Reading a nanobody's interface with a Desulfobacter glutaredoxin-like protein

The starting design is a 126-residue nanobody that lays its three binding loops, CDR1, CDR2 and CDR3, across a helix and the neighbouring strands and loops of a glutaredoxin-like protein from Desulfobacter.

The target's sequence is MCECIPKIYGLSTCSHCRATRKLFDKHNIKYDYIQVDDFQGDERNAVLNEIKILNPRCSFPTIKINKETVIVGNKENDIKKALGIIK

The starting binder's sequence is EVQLVESGGGLVQPGGSLRLSCAASGRTDSIFFEAWYRQAPGKGRELVAGIYFNGQTIYADSVKGRFTISRDNAKNTLYLQMNSLRPEDTAVYYCVASEGLLILLMRRGGSGDAYWGQGTLVTVSS

Numbering runs sequentially along each chain, not by an antibody scheme. The target's helix presents Glu50, which hydrogen bonds to binder Tyr52 and to the backbone of binder Leu102 and Ile103. Nearby, binder Phe32 and Phe53 cover target Ile53 and Leu54, while binder Leu101 rests against target Tyr9, Val47 and Glu50. Salt bridges join binder Arg107 to target Glu43 and binder Asp113 to target Lys7.

Every structure and outcome here reflects a computed view of the interface, not a laboratory measurement. Each round mutates the binder, beginning from the best design so far.

Is it correct that Ser30 to Asn with Leu104 to Tyr outperforms the starting design? No, it is predicted to underperform. Originally, Ser30 in CDR1 touches target Cys4 and makes a backbone hydrogen bond with target Lys64, while Leu104 in CDR3 leans on target Phe39. The variant cannot be placed reliably, so its contacts cannot tell us which mutation hurts.

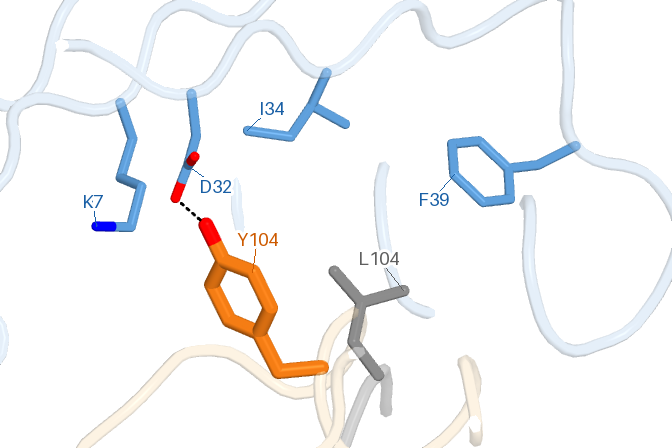
Leu104 to Tyr near target Lys7, Asp32, Ile34 and Phe39, with the old side chain gray, the new one orange and the target's residues blue. Only one of the repeated predictions is pictured each time, with dashes for its possible hydrogen bonds; the discussion ignores those that don't recur across predictions.

True or false: Glu99 to Asp with Leu102 to Asn, both in CDR3, loosens binding? False; predicted binding is roughly equal. Glu99 only grazes the target, whereas Asp99 forms a salt bridge with target Lys7. Asn102 keeps the backbone hydrogen bond to target Glu50, which may explain why leucine can be spared here. With no net benefit, the starting design stays.

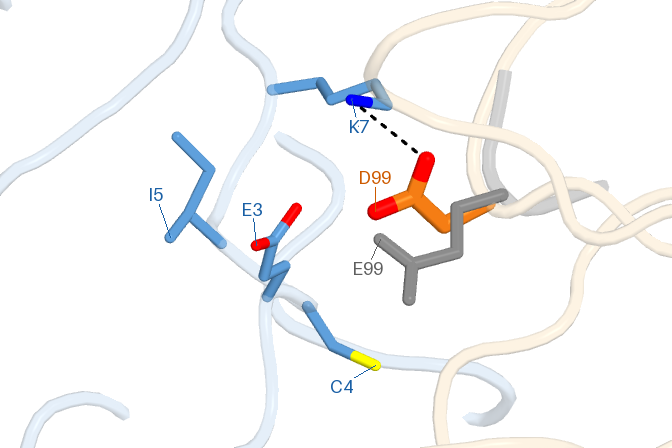
Glu99 to Asp beside target Glu3, Cys4, Ile5 and Lys7.

Is Glu99 to Asn with Ile103 to Asp a gain, a loss or neutral for binding? A predicted loss. Ile103 in CDR3 lies on the target helix at Ala46 and Val47, and the variant has no dependable pose. A carboxylate probably suits neither that nonpolar patch nor the target's nearby Glu50, though removing the charge at binder position 99 may contribute.

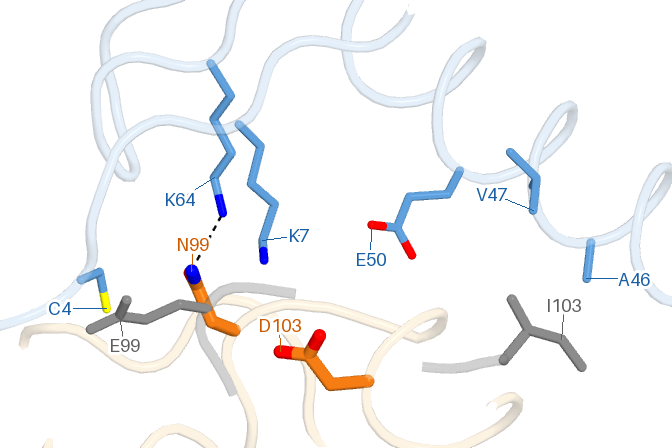
Glu99 to Asn and Ile103 to Asp, with target Lys7, Ala46, Val47, Glu50 and Lys64.

Does Arg27 to Lys with Arg107 to Glu outperform the best design so far? No, its computed binding is weaker. Arg27 in CDR1 merely brushes target Cys2, but Arg107 in CDR3 pairs with target Glu43. Reversing that charge plausibly turns attraction into repulsion, although the variant's placement is too uncertain to show it.

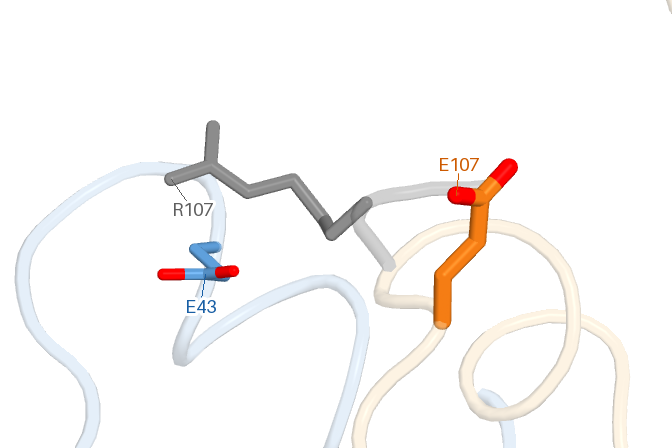
Arg107 to Glu opposite target Glu43, with the variant laid onto the earlier design's pose.

Is it true that Arg27 to Tyr with Leu101 to Tyr binds less tightly? True, according to the prediction. Leu101 in CDR3 fits between the target's strand residue Tyr9 and its helix, where a larger ring with a hydroxyl may lack room. No clear pose emerges, and the loss of Arg27 cannot be ruled out as a cause.

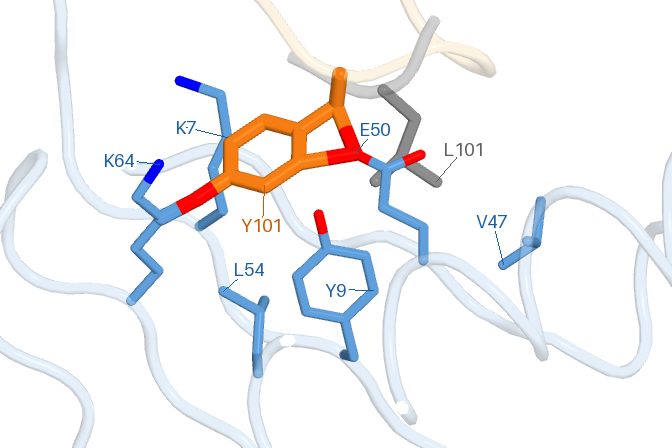
Leu101 to Tyr among target Lys7, Tyr9, Val47, Glu50, Leu54 and Lys64.

Would you call Glu99 to Trp with Arg107 to Asn a gain, a loss or neutral? A computed loss. Neutral asparagine cannot keep the salt bridge to target Glu43, and tryptophan puts bulk where an acid sat near target Lys7 and Lys64. Either could explain why the variant finds no settled position.

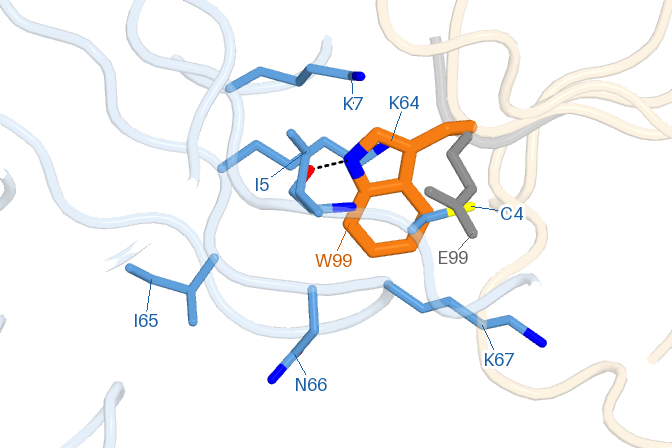
Glu99 to Trp near target Cys4, Lys7, Lys64 and Lys67.

Is it fair to say that Glu34 to Asp with Ile103 to Val outperforms the starting design? Yes, it is predicted to bind better. Val103 keeps the contacts with target Ala46 and Val47 and the backbone bond to target Glu50, and now also presses against that glutamate. Binder Leu104 reaches target Val47, and binder Asp29 meets target Lys67. A smaller nonpolar side chain may let the loop sit closer. Binder position 34 in CDR1 has no lasting target contact before or after, but could act indirectly. Both mutations carry forward.

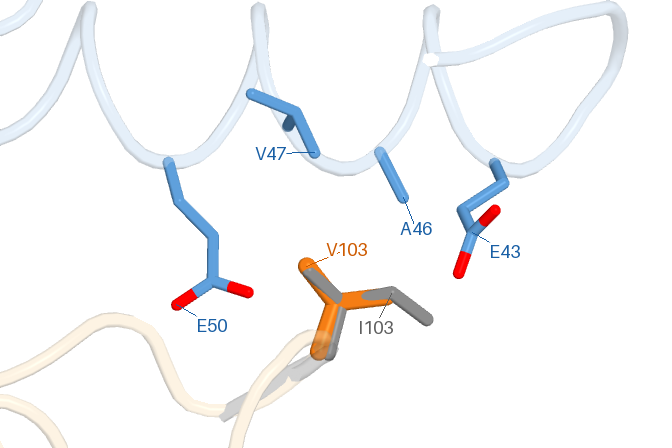
Ile103 to Val against target Glu43, Ala46, Val47 and Glu50.

True or false: adding Phe32 to Asp and Glu99 to Phe weakens this new design's binding? True, and the predicted drop is large. The Phe32 ring in CDR1 covers target Glu50, Ile53 and Leu54. Aspartate presumably strips that cover and sets acid against acid, while Phe99 removes a charge near the target's lysines. No trustworthy pose remains.

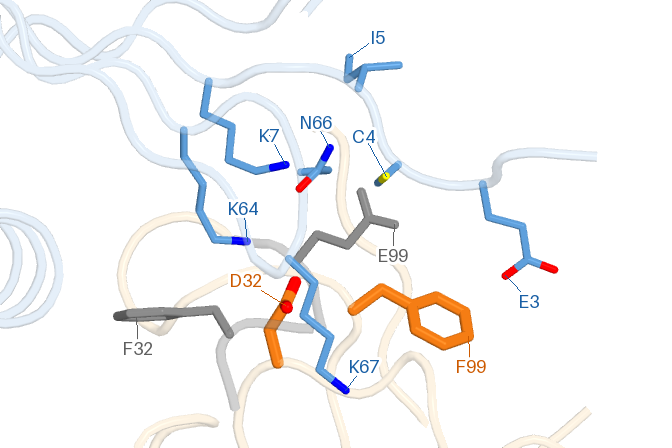
Phe32 to Asp and Glu99 to Phe, with target Cys4, Lys7, Lys64 and Lys67.

Where does Glu99 to Asp with Leu102 to Gln fall: gain, loss or neutral? It is a modelled loss. Asp99 forms salt bridges with target Lys7 and Lys64, but the binder shifts. The backbone bond to target Glu50 passes from binder position 102 to Leu101, binder Ser30 loses its bond to target Lys64, and binder Phe53 leaves target Ile53. Asp99 appeared in a neutral pair earlier, so suspicion falls on Gln102, though the backgrounds differ.

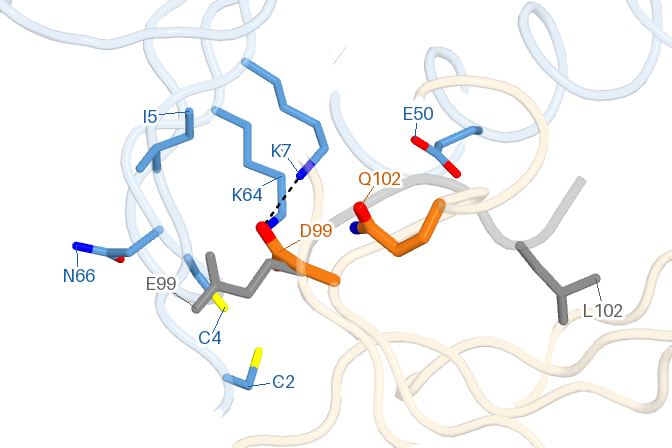
Glu99 to Asp and Leu102 to Gln, with target Cys4, Lys7, Glu50 and Lys64.

Does Phe32 to Met with Gly100 to Arg beat the best design so far? No, it is predicted to fall far short. Methionine is nonpolar but lacks the flat ring that lies on the target helix. Gly100 in CDR3 skims target Lys7, so arginine there may bring both crowding and repulsion. The variant has no reliable placement to separate these ideas.

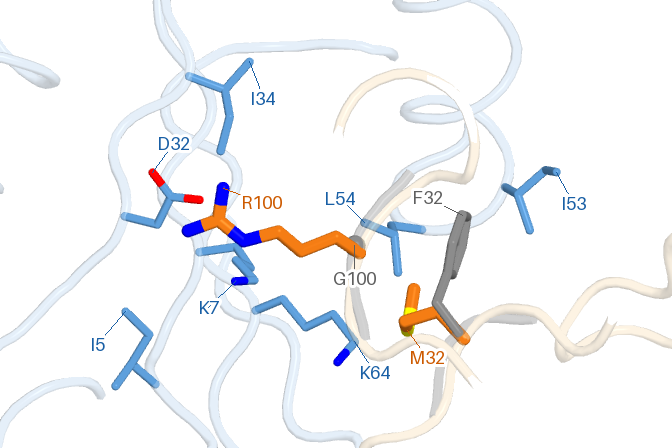
Phe32 to Met and Gly100 to Arg, laid onto the earlier design's pose, with target Lys7, Asp32, Ile53 and Leu54.

Is it true that Gly100 to Tyr with Val103 to Met binds less tightly? True; computed binding is far weaker. Both side chains grow, one beside target Lys7 and the other over target Ala46, Val47 and Glu50, and the pose becomes uncertain. This stretch of CDR3 may have little spare room, or may need glycine's backbone flexibility.

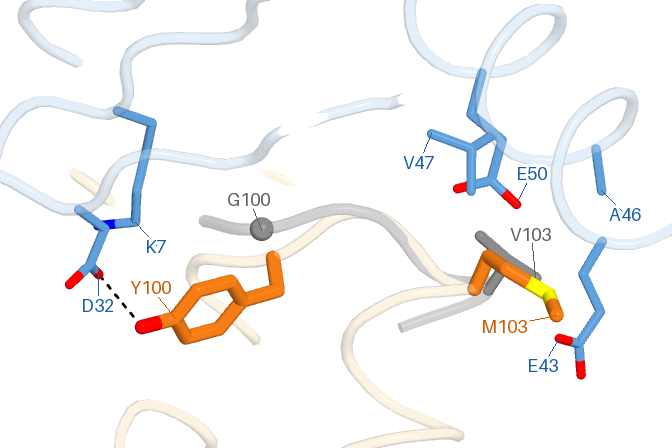
Gly100 to Tyr and Val103 to Met, with target Lys7, Ala46, Val47 and Glu50.

Is Ser30 to Trp with Ile31 to Ser, both in CDR1, a gain, a loss or neutral? A predicted gain. The binder shifts, and position 30 trades its backbone hydrogen bond with target Lys64 for one with target Lys67. Binder Asp29 also gains a backbone bond there, and Ser31 grazes that lysine, whereas Ile31 had no steady contact. In CDR2, Asn54 meets target Ile53 as binder Phe53 leaves the helix. The benefit may lie in this reseating, since the tryptophan ring shows no packing of its own. Both mutations carry forward.

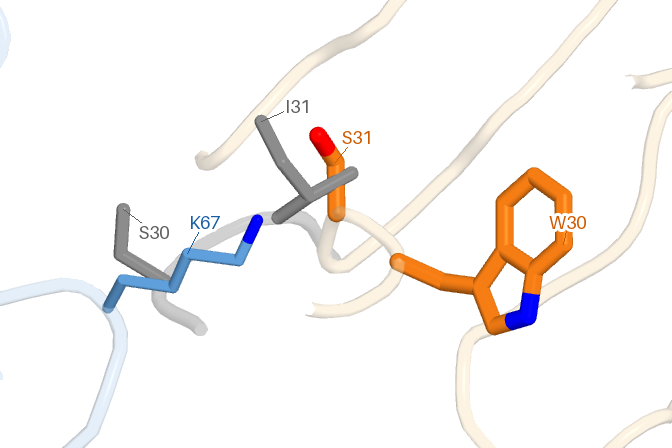
Ser30 to Trp and Ile31 to Ser near target Lys67, with the old binder laid onto the new pose.

Is it correct that Arg108 to Lys with Tyr115 to Leu, both in CDR3, outperforms this updated design? No, it underperforms by a wide predicted margin. Arg108 forms a salt bridge with target Asp32 and Tyr115 rests on target Cys2, but neither replacement holds a contact. Binder Glu99 also loses the bridge it now has to target Lys64, and new contacts from binder Trp30 do not compensate. Charge alone may not substitute for arginine's reach and broad tip.

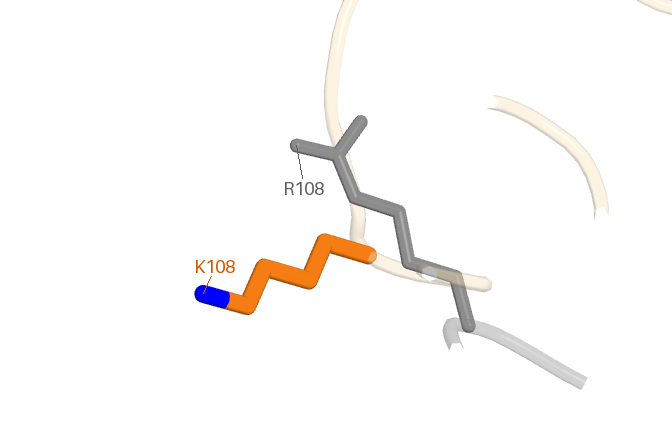
Arg108 to Lys, with the old binder laid onto the new pose and no target residue close enough to draw.

True or false: Phe32 to Leu with Asp113 to Val loosens binding? True; modelled binding is much weaker. Leucine offers the target helix less surface than phenylalanine. Valine removes an acid from beside target Asp32, which might help, but also forfeits CDR3's salt bridge to target Lys7. No convincing pose results, and either mutation could be responsible.

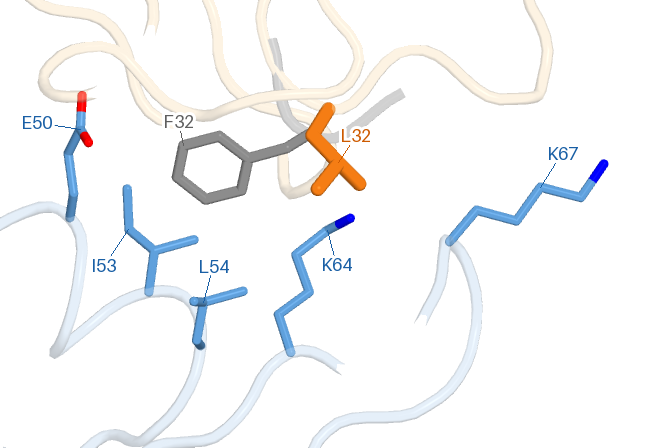
Phe32 to Leu, with target Glu50, Ile53, Leu54, Lys64 and Lys67.

Would you class Leu104 to Ile with Arg108 to Gly as a gain, a loss or neutral? A large predicted loss. Leu104 nestles against target Ile34 and Phe39, whereas isoleucine, branching nearer the backbone, makes no lasting contact. Gly108 gives up the bridge to target Asp32. The binder shifts, and its Phe32 and Asn54 leave target Ile53. Both rounds that replace Arg108 fare badly, suggesting it matters, though neither isolates it.

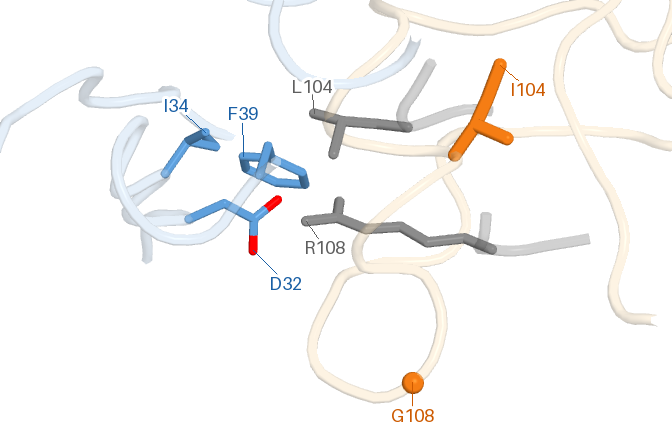
Leu104 to Ile and Arg108 to Gly, with target Asp32, Ile34 and Phe39.

Does Tyr52 to Asn with Leu101 to Asn outperform the best design so far? No, it is expected to bind far less well. Tyr52 in CDR2 hydrogen bonds to target Glu50 and lies against target Ile53, while Leu101 touches target Tyr9 and Glu50. Small polar amides probably cannot fill either space, and the variant lacks a well-defined pose.

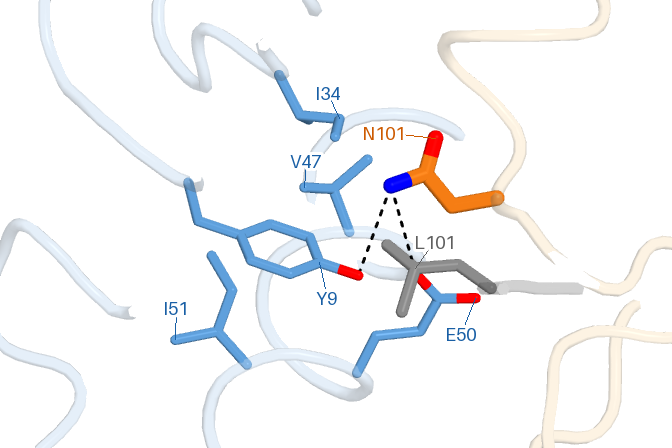
Leu101 to Asn among target Tyr9, Ile34, Val47, Glu50 and Ile51.

Is it true that Tyr52 to Ile with Asn54 to Asp binds less tightly? True, by a large computed margin. Isoleucine has no hydroxyl to offer target Glu50, and Asp54 puts a charge where a neutral amide touches target Ile53. Both are plausible costs, but the variant cannot be positioned with confidence.

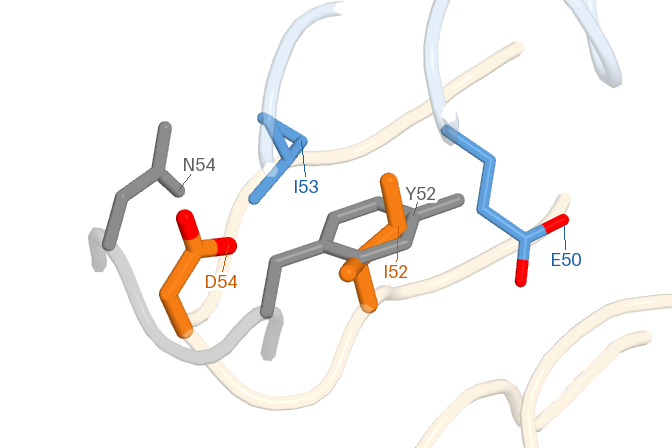
Tyr52 to Ile and Asn54 to Asp beside target Glu50 and Ile53.

Is Leu101 to Lys with Leu104 to Val a gain, a loss or neutral? A large modelled loss. Lysine would probably bury a charge where leucine meets target Tyr9, a cost that nearby target Glu50 may not repay. Valine may be too short to reach target Ile34 and Phe39. No firm pose is available to check either idea.

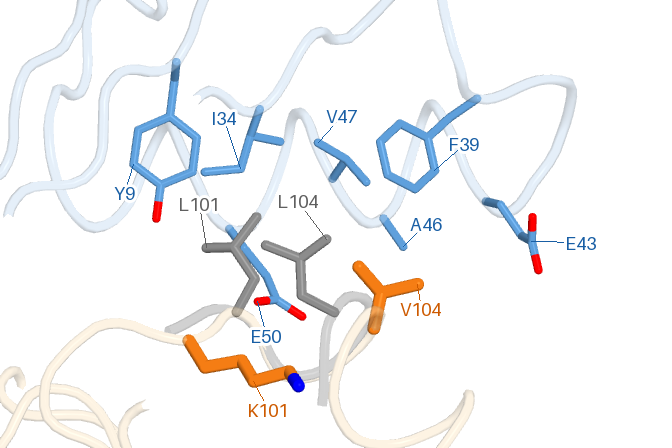
Leu101 to Lys and Leu104 to Val, with target Tyr9, Ile34, Phe39, Val47 and Glu50.

The best design overall carries Ser30 to Trp, Ile31 to Ser, Glu34 to Asp and Ile103 to Val. It is predicted to bind far better than the start, with moderate confidence in its interface.

Its sequence is EVQLVESGGGLVQPGGSLRLSCAASGRTDWSFFDAWYRQAPGKGRELVAGIYFNGQTIYADSVKGRFTISRDNAKNTLYLQMNSLRPEDTAVYYCVASEGLLVLLMRRGGSGDAYWGQGTLVTVSS

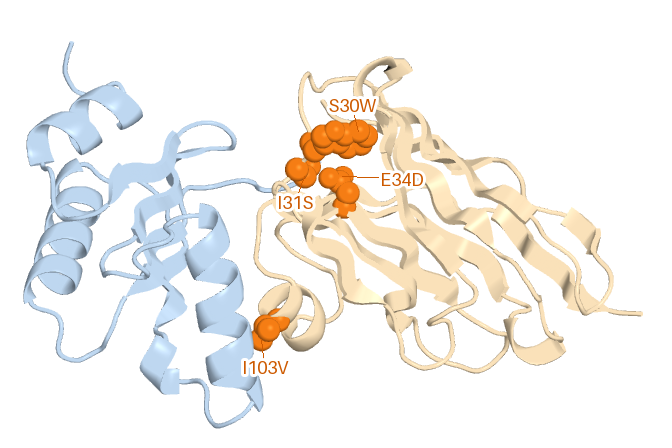
The final complex, with the target pale blue, the binder pale orange and the side chains that differ from the start as orange spheres.

What, then, does this target want? Because mutations come in pairs, each position's role is an inference. The predictions favor nonpolar cover along the target helix, with hydrogen bonds to its Glu50. On the binder, that means an aromatic Phe32, the ring and hydroxyl of Tyr52, leucines at 101 and 104, and a compact nonpolar residue such as valine at 103. Glycine is favored at 100, and position 102 can apparently vary if its backbone still reaches target Glu50.

Around that core, the predictions favor matched charges: binder Arg107 with target Glu43, binder Arg108 with target Asp32, binder Asp113 with target Lys7, and an acid at binder position 99 near target Lys64. They also favor Trp30 with Ser31, which comes with backbone bonds between CDR1 and target Lys67. They disfavor charges on the nonpolar patches, extra bulk at binder positions 99 to 101 and 103, and even similar-looking replacements for Phe32, Leu104 or Arg108. Added salt bridges bring no predicted benefit when the surrounding contacts slip.